# A nanobody against PqqD

The starting design is a nanobody (VHH) of 123 residues, modelled against the pyrroloquinoline quinone biosynthesis protein PqqD from Bacteria candidate phyla.

Target sequence: MQLNILNKKPKRLWEWREYKKGSLIENGIVLNKTATFIWKLCDGKRSVNQIIREVLKKYNTSEERVKGDVLDWIETLLKEKTIELN

Starting nanobody: QVQLQESGGGLVQAGDSLRLSCAASGRTSSIELMGWFRQAPGKEREFVAASAEETYYADSVKGRFTISRNNAKNTVYLQMNSLKPEDTAVYYCVANLPRPGLRIDLVKSADYWGQGTQVTVSS

Here is the predicted structure of the unmutated complex.
Amino acid sequence: MQLNILNKKPKRLWEWREYKKGSLIENGIVLNKTATFIWKLCDGKRSVNQIIREVLKKYNTSEERVKGDVLDWIETLLKEKTIELN
Amino acid sequence: QVQLQESGGGLVQAGDSLRLSCAASGRTSSIELMGWFRQAPGKEREFVAASAEETYYADSVKGRFTISRNNAKNTVYLQMNSLKPEDTAVYYCVANLPRPGLRIDLVKSADYWGQGTQVTVSS
């Protein structure tokens, strides 16, 4: 149910460190620069919809592409127990 | 389509050094990230190091282990210095191919895994 996820507020569950070109999450996930931007927004206070809007403001690409990529990203990190949704 | 083969494991004493190698074969031209995980008996797999646009290390090995890569040979190396008994584990080589769109280099759930090489550090 993708619509239910859009209103949920992802929250980071792991310590992490930022590097010049990306980030390391302490569970062994490496994020590129764009994924790091999204990761920083996962503070438990922003909905997935709000995160999608922030990505659209920063990157020149289609809403369809951003929504699909962000939802895939969220699903992956949920599967890896790296974020929680509230 | 990618096969990973680790080598260089063995039994060493605390304080010794050991160098692991991992050769990739198959359709290797697109490999973006190579790295290492390890798994000790009774524990979950643990991230060790990764080589992508930068190098990344778990805190437990930083300063002791060095990852390096020879892209011409599609080979990644892990130089392990000042080995401790707690470094005892099966070490797995991992690799990721690039993904379109938002890229996440998920070493934890990497696209390809080797069969592992045993490293045993006696006290």

CDR2 lies against the target's strands, with binder Y56 on target Y19 and V30. CDR3 reaches across to the helices, setting binder L102 near target I38 and binder I104 against target W73. Every structure and binding effect described here is a computed prediction, not a measurement.

Numbering runs sequentially along each chain, not by an antibody scheme. All edits are in the binder, and each mutant is built on and compared with the current lead, initially the starting design.

## CDR2 and the target's strands

Binder Y56 rests on target Y19 and V30. What does Y56I do?

Prediction: The edit is damaging, and the model finds no reliable pose. A branched isoleucine probably cannot replace the broad face of the ring.

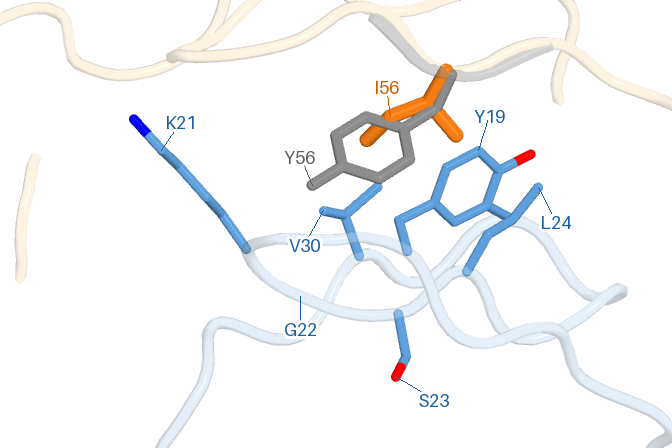
Y56I overlaid on the earlier pose near target Y19, L24 and V30, with the old side chain gray, the new one orange and target residues blue. These views use one predicted model apiece and draw its polar contacts as dashes; the text follows the consensus of the predictions, so the two can differ.

What if Y56G comes with L102A, I104K and V107I? Beyond the tyrosine's contacts, binder L102 touches target T34, I38, D69 and V70, binder I104 meets target L31 and W73, and binder V107 grazes target G28 and V30.

Prediction: This mutant ranks lower, with no dependable pose. Removing nonpolar bulk from both loops may be responsible, but no edit can be singled out.

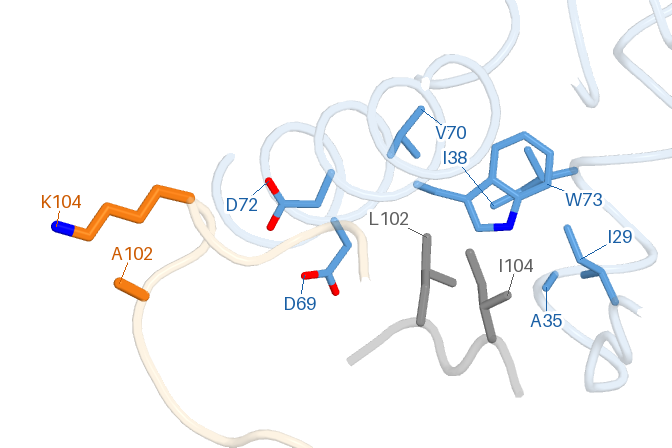
L102A and I104K overlaid on the earlier pose near target I38, D69, V70 and W73.

Binder D59 forms a salt bridge with target R17 and sits near target E26. How does D59L fare?

Prediction: The modelled interface improves, and this mutant becomes the current lead. Leucine lies against target R17, although binder L102 loses target I38. Relieving repulsion from target E26 plausibly outweighs the lost salt bridge.

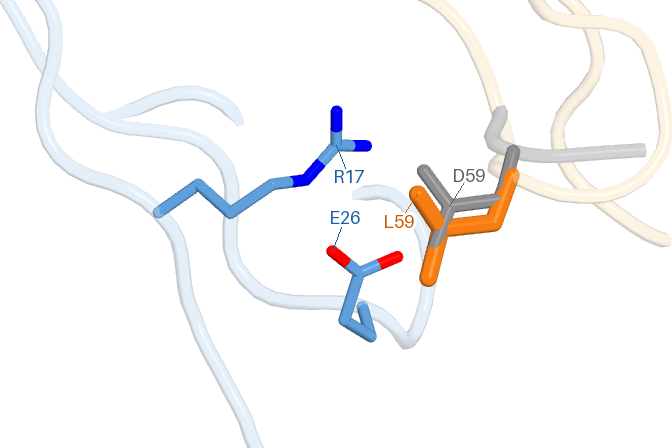
D59L beside target R17 and E26.

What about E54D, Y56F, L102F and I104V together? Binder E54 rests on target K20 and K21 and hydrogen-bonds to their backbone. Binder Y56 covers target Y19, L24 and V30, binder L102 meets target T34 and D69, and binder I104 meets target W73.

Prediction: Computed affinity decreases. Binder F102 adds target V55, Y59 and V66, binder F56 adds target S23, and binder V104 adds target L31. Binder D54 keeps the hydrogen bonds but loses its packing, perhaps for being shorter. Extra contacts evidently do not guarantee a better design.

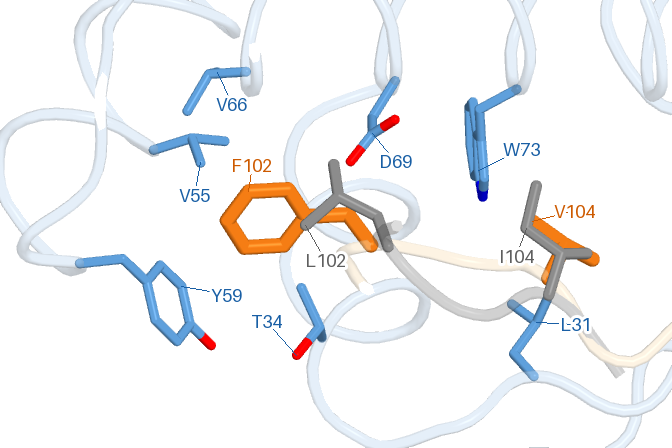
L102F and I104V among target L31, T34, V55, Y59, D69 and W73.

And Y56F alone, which removes only the hydroxyl from the ring lying on target Y19, L24 and V30?

Prediction: It is strongly deleterious, leaving no trustworthy pose. The hydroxyl may matter, yet the contacts do not show why, and phenylalanine does dock in the previous mutant.

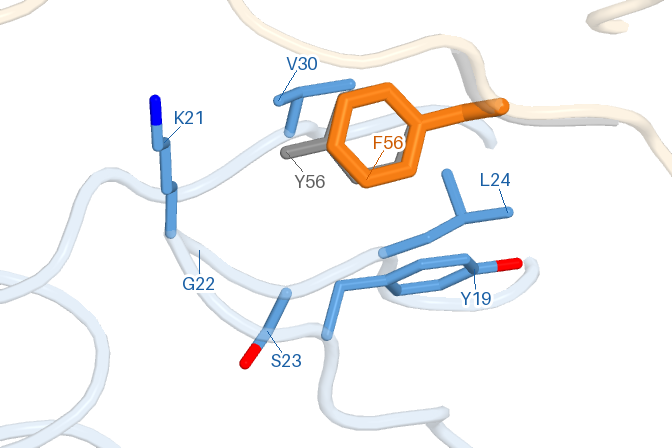
Y56F overlaid on the earlier pose near target Y19, S23, L24 and V30.

What follows from T55V, Y56N, D105M and S109R? Binder T55 brushes target Y19 beside the tyrosine's patch. Binder D105 pairs backbone to backbone with target V30, and binder S109 hydrogen-bonds to target E80.

Prediction: The mutant ranks far lower, and its placement is uncertain. Losing binder Y56 could be enough, though the other edits may contribute.

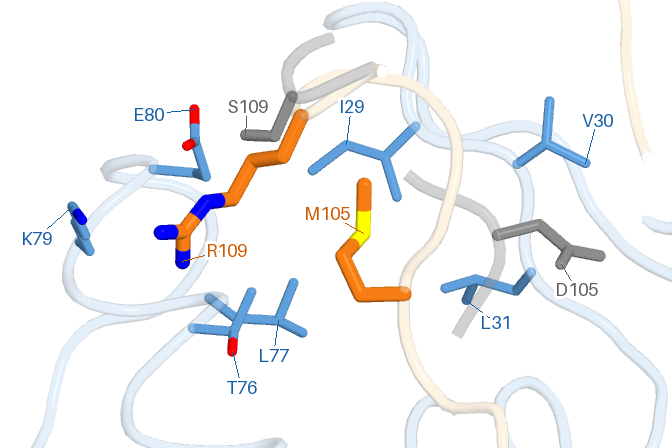
D105M and S109R overlaid on the earlier pose near target V30, L31, T76 and E80.

Binder E53 leans on target K21. What does E53M change?

Prediction: The edit is neutral and is not kept. Methionine retains target K21 and adds target N32, while neighbouring contacts shift. This position apparently does not need a charge.

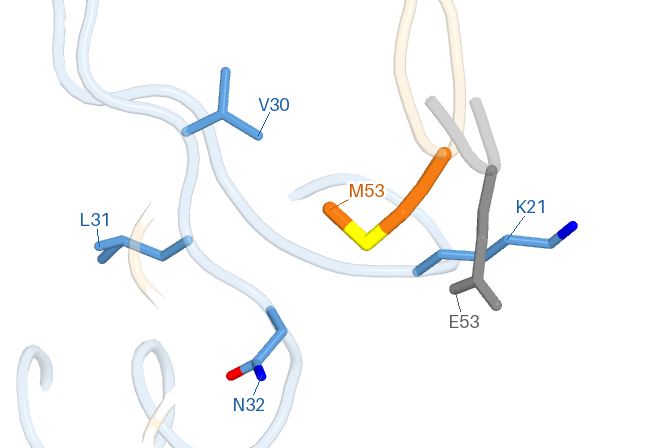
E53M near target K21 and N32.

## CDR3 and its neighbours

What happens when E53M joins L102F, I104L and V107G? Binder E53 touches target K21, binder L102 target T34 and D69, binder I104 target W73, and binder V107 target V30.

Prediction: The combination is advantageous, and all four edits enter the current lead. Binder M53 again reaches target N32, and binder F102 spreads over target T34, I38, V55 and D69. Binder L104 and G107 make only glancing contact. The larger ring may fill space between the helices while glycine frees the loop, but neither is tested alone here.

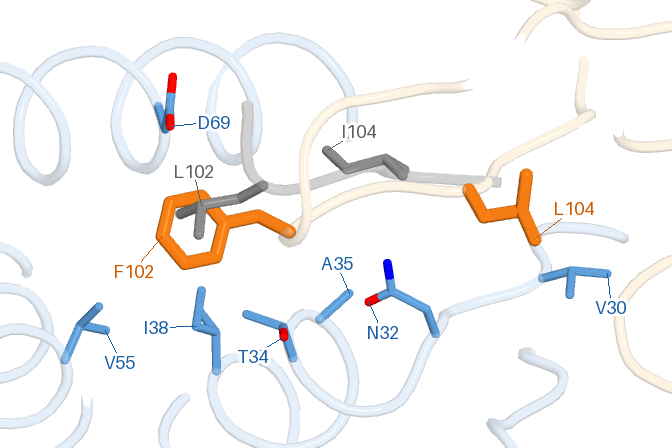
L102F and I104L near target V30, T34, I38, V55 and D69.

Binder L59 lies against target R17. What is the effect of L59E?

Prediction: Modelled affinity decreases sharply. A salt bridge to target R17 forms, and binder E54 loses its packing on target K21. Both acids tried here trail leucine, suggesting that nearby target E26 makes negative charge costly.

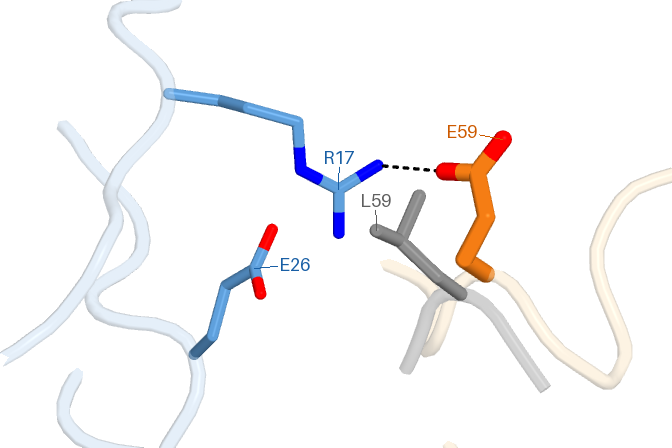
L59E beside target R17 and E26.

How do L33F, T55V, A58P and G101R fare? Binder L33 touches target V30, binder T55 and A58 skim target Y19 and R17 respectively, and binder G101 has no lasting partner.

Prediction: The modelled interface deteriorates. Binder R101 gains a hydrogen bond to target T61, binder F33 keeps target V30, and the other two stay peripheral. The contacts do not explain the loss, though replacing glycine and adding proline could strain the loops.

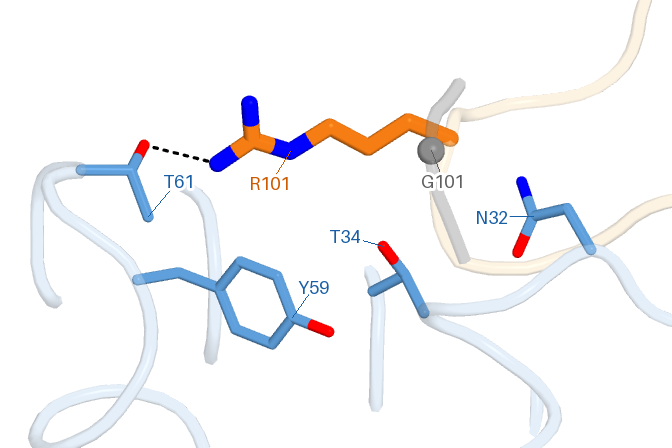
G101R near target Y59 and T61.

Binder L104 only grazes target V30 and L31. What does L104S do?

Prediction: Serine is tolerated, with no real change, so leucine stays. The new side chain brushes the same residues and target N32. In this pose, the position seems to contribute little.

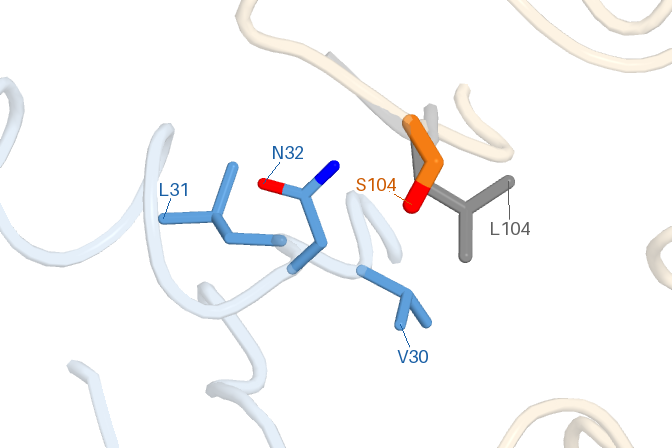
L104S near target V30, L31 and N32.

What about Y56F, Y57N, L104E and G107D? Binder Y56 covers target Y19, L24 and V30, and the backbone of binder Y57 hydrogen-bonds to target R17. Binder L104 skims target V30 and L31, and binder G107 skims target G28 and E80.

Prediction: The set is severely damaging, and no credible pose emerges. Y56F is already suspect, and new acids near target E80 may add repulsion.

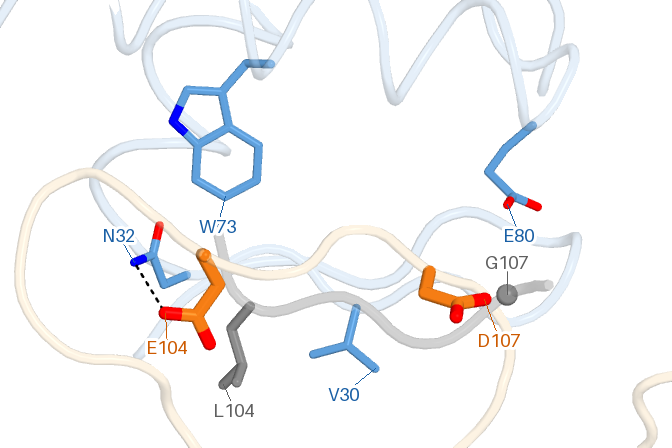
L104E and G107D overlaid on the earlier pose near target V30, W73 and E80.

What comes of E54N, F102V, G107S and S109T? Binder E54 hydrogen-bonds to the backbone of target K20 and K21, and binder F102 covers target T34, I38, V55 and D69. Binder G107 grazes target G28 and E80, and the backbone of binder S109 bonds to target E80.

Prediction: This mutant ranks much lower. Binder N54 touches only target Y19, binder V102 keeps only target T34, and binder S107 and T109 make slight contact. Weakening both loops at once probably explains the drop.

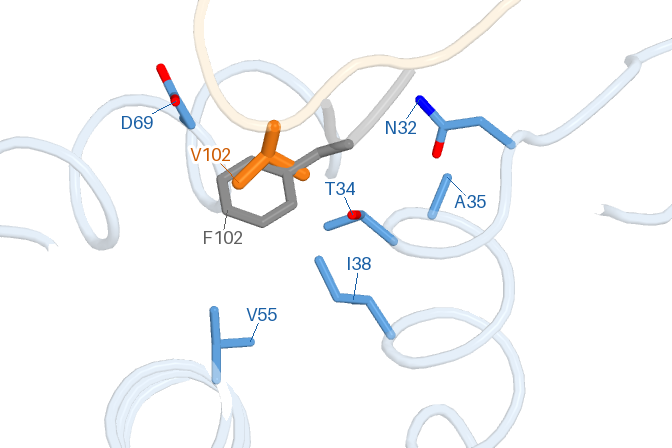
F102V among target T34, I38, V55 and D69.

Binder L106 sits loosely by target G28, I29 and V30. What does L106R bring?

Prediction: The edit is beneficial and joins the current lead. Arginine itself merely brushes target W73 and T76, but its surroundings rearrange. Binder R99 forms a salt bridge with target D72, binder F37 meets target G28, and binder L104 settles against the helices. Binder D105 gives up its backbone pairing with target V30. The gain seems indirect, arising from a reseated CDR3.

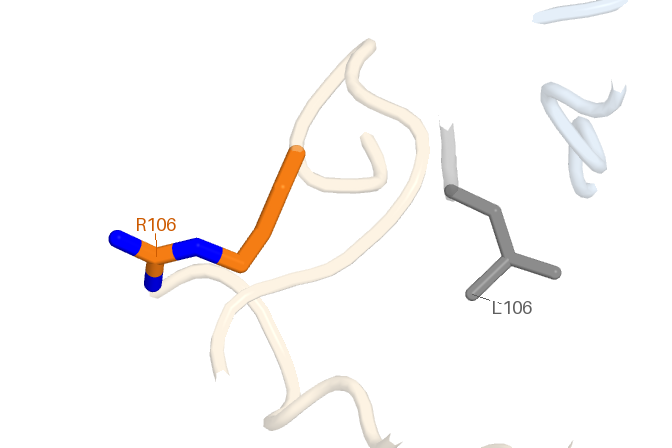
L106R with the old binder overlaid on the new pose and no target residue close enough to be drawn.

## The helical face and the flanking contacts

How do L33M, Y56F, F102M and D105G compare? Binder L33 and Y56 share target V30. Binder F102 now spans target T34, V55, Y59, T61, R65, V66 and D69, and binder D105 hydrogen-bonds to target W73 and the backbone of target N32.

Prediction: Computed affinity decreases. Binder M102 retains only target T34 and D69, binder G105 loses those hydrogen bonds, and binder M33 has no steady contact. Binder F56 stays on the strands. The thinner CDR3 interface is a likely cause, though the edits cannot be separated.

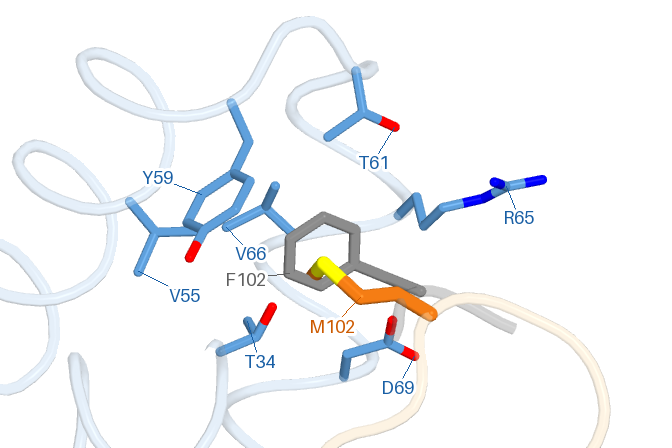
F102M among target T34, V55, Y59, R65, V66 and D69.

Binder E54 lies along target Y19, K20 and K21, hydrogen-bonding to the lysines' backbone. What does E54V do?

Prediction: The change is highly deleterious, and the model cannot place the binder reliably. Valine has no side-chain hydrogen-bond acceptor and little reach, so it presumably cannot hold this loop.

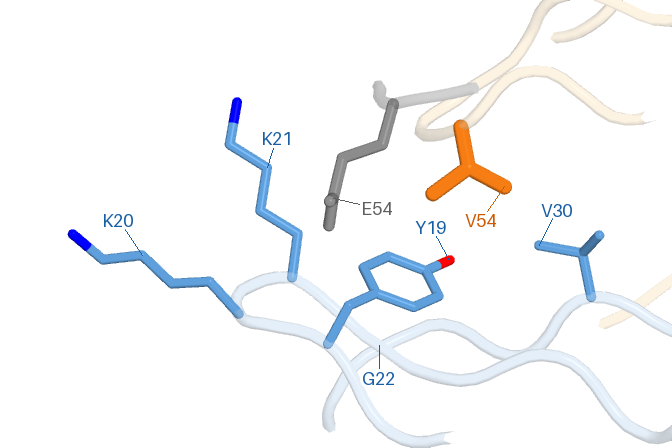
E54V overlaid on the earlier pose near target Y19, K20 and K21.

Binder L104 now nestles among target T34, A35, I38, D69, V70 and W73. What about L104I?

Prediction: The swap is neutral, and the current lead keeps leucine. Isoleucine loses target T34 and A35 but holds the rest, suggesting that either shape suits this largely nonpolar pocket.

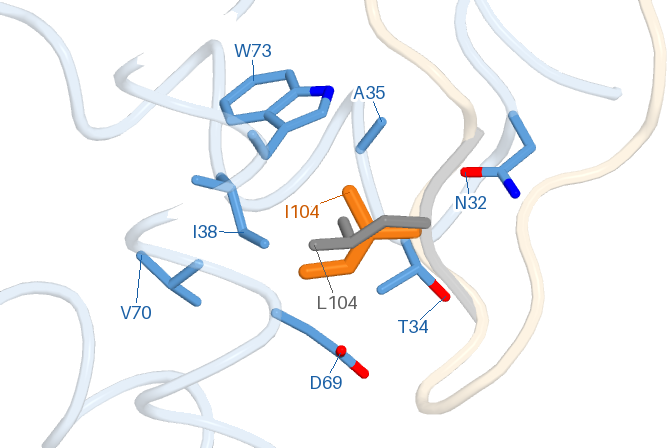
L104I among target T34, A35, I38, V70 and W73.

Binder G107 lies lightly against target I29, W73, T76, L77 and E80. What is the effect of G107V?

Prediction: The modelled interface deteriorates greatly. Valine rests on target V30, while binder L104 loses target T34 and I38 and binder F37 loses target G28. The starting design has valine here, but the reseated loop appears to lack room for it.

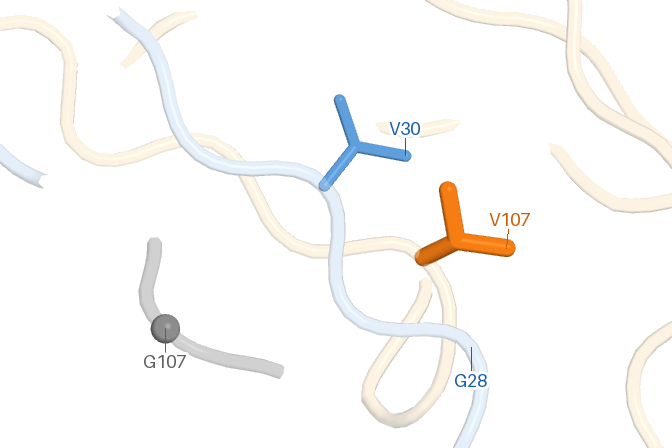
G107V near target G28 and V30, with the old binder overlaid on the new pose.

## The whole interface

The best design carries E53M, D59L, L102F, I104L, L106R and V107G. It ranks far higher than the start, although its predicted interface is only moderately certain.

Final nanobody: QVQLQESGGGLVQAGDSLRLSCAASGRTSSIELMGWFRQAPGKEREFVAASAMETYYALSVKGRFTISRNNAKNTVYLQMNSLKPEDTAVYYCVANLPRPGFRLDRGKSADYWGQGTQVTVSS

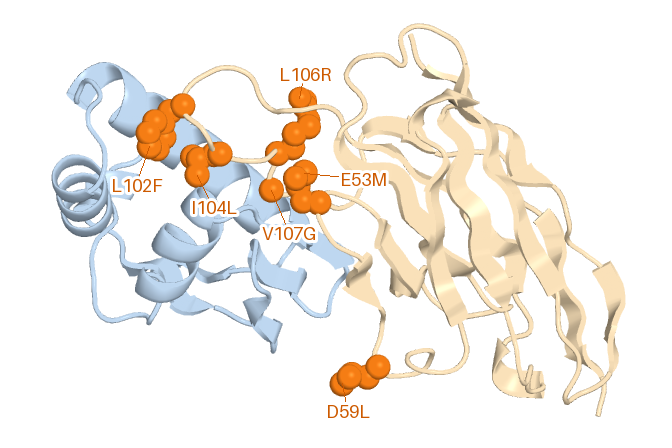
The final complex, with the target pale blue, the binder pale orange and side chains that differ from the start as orange spheres.

On the target's strands and adjoining loop, the predictions favor tyrosine at binder position 56, over target Y19, L24 and V30, and glutamate at binder position 54, bonding to the backbone of target K20 and K21. Binder position 59 does better with leucine than with an acid, even one that pairs with target R17.

On the helices, they favor a design with an aromatic ring at binder position 102 and leucine or isoleucine at 104, supported by hydrogen bonds from binder D105 and the salt bridge from binder R99 to target D72. Arginine at binder position 106 and glycine at 107 appear to allow that arrangement. The changes to avoid are replacing binder Y56 or E54, putting an acid at binder position 59, adding bulk at 107 once CDR3 is reseated, and probably shrinking binder F102.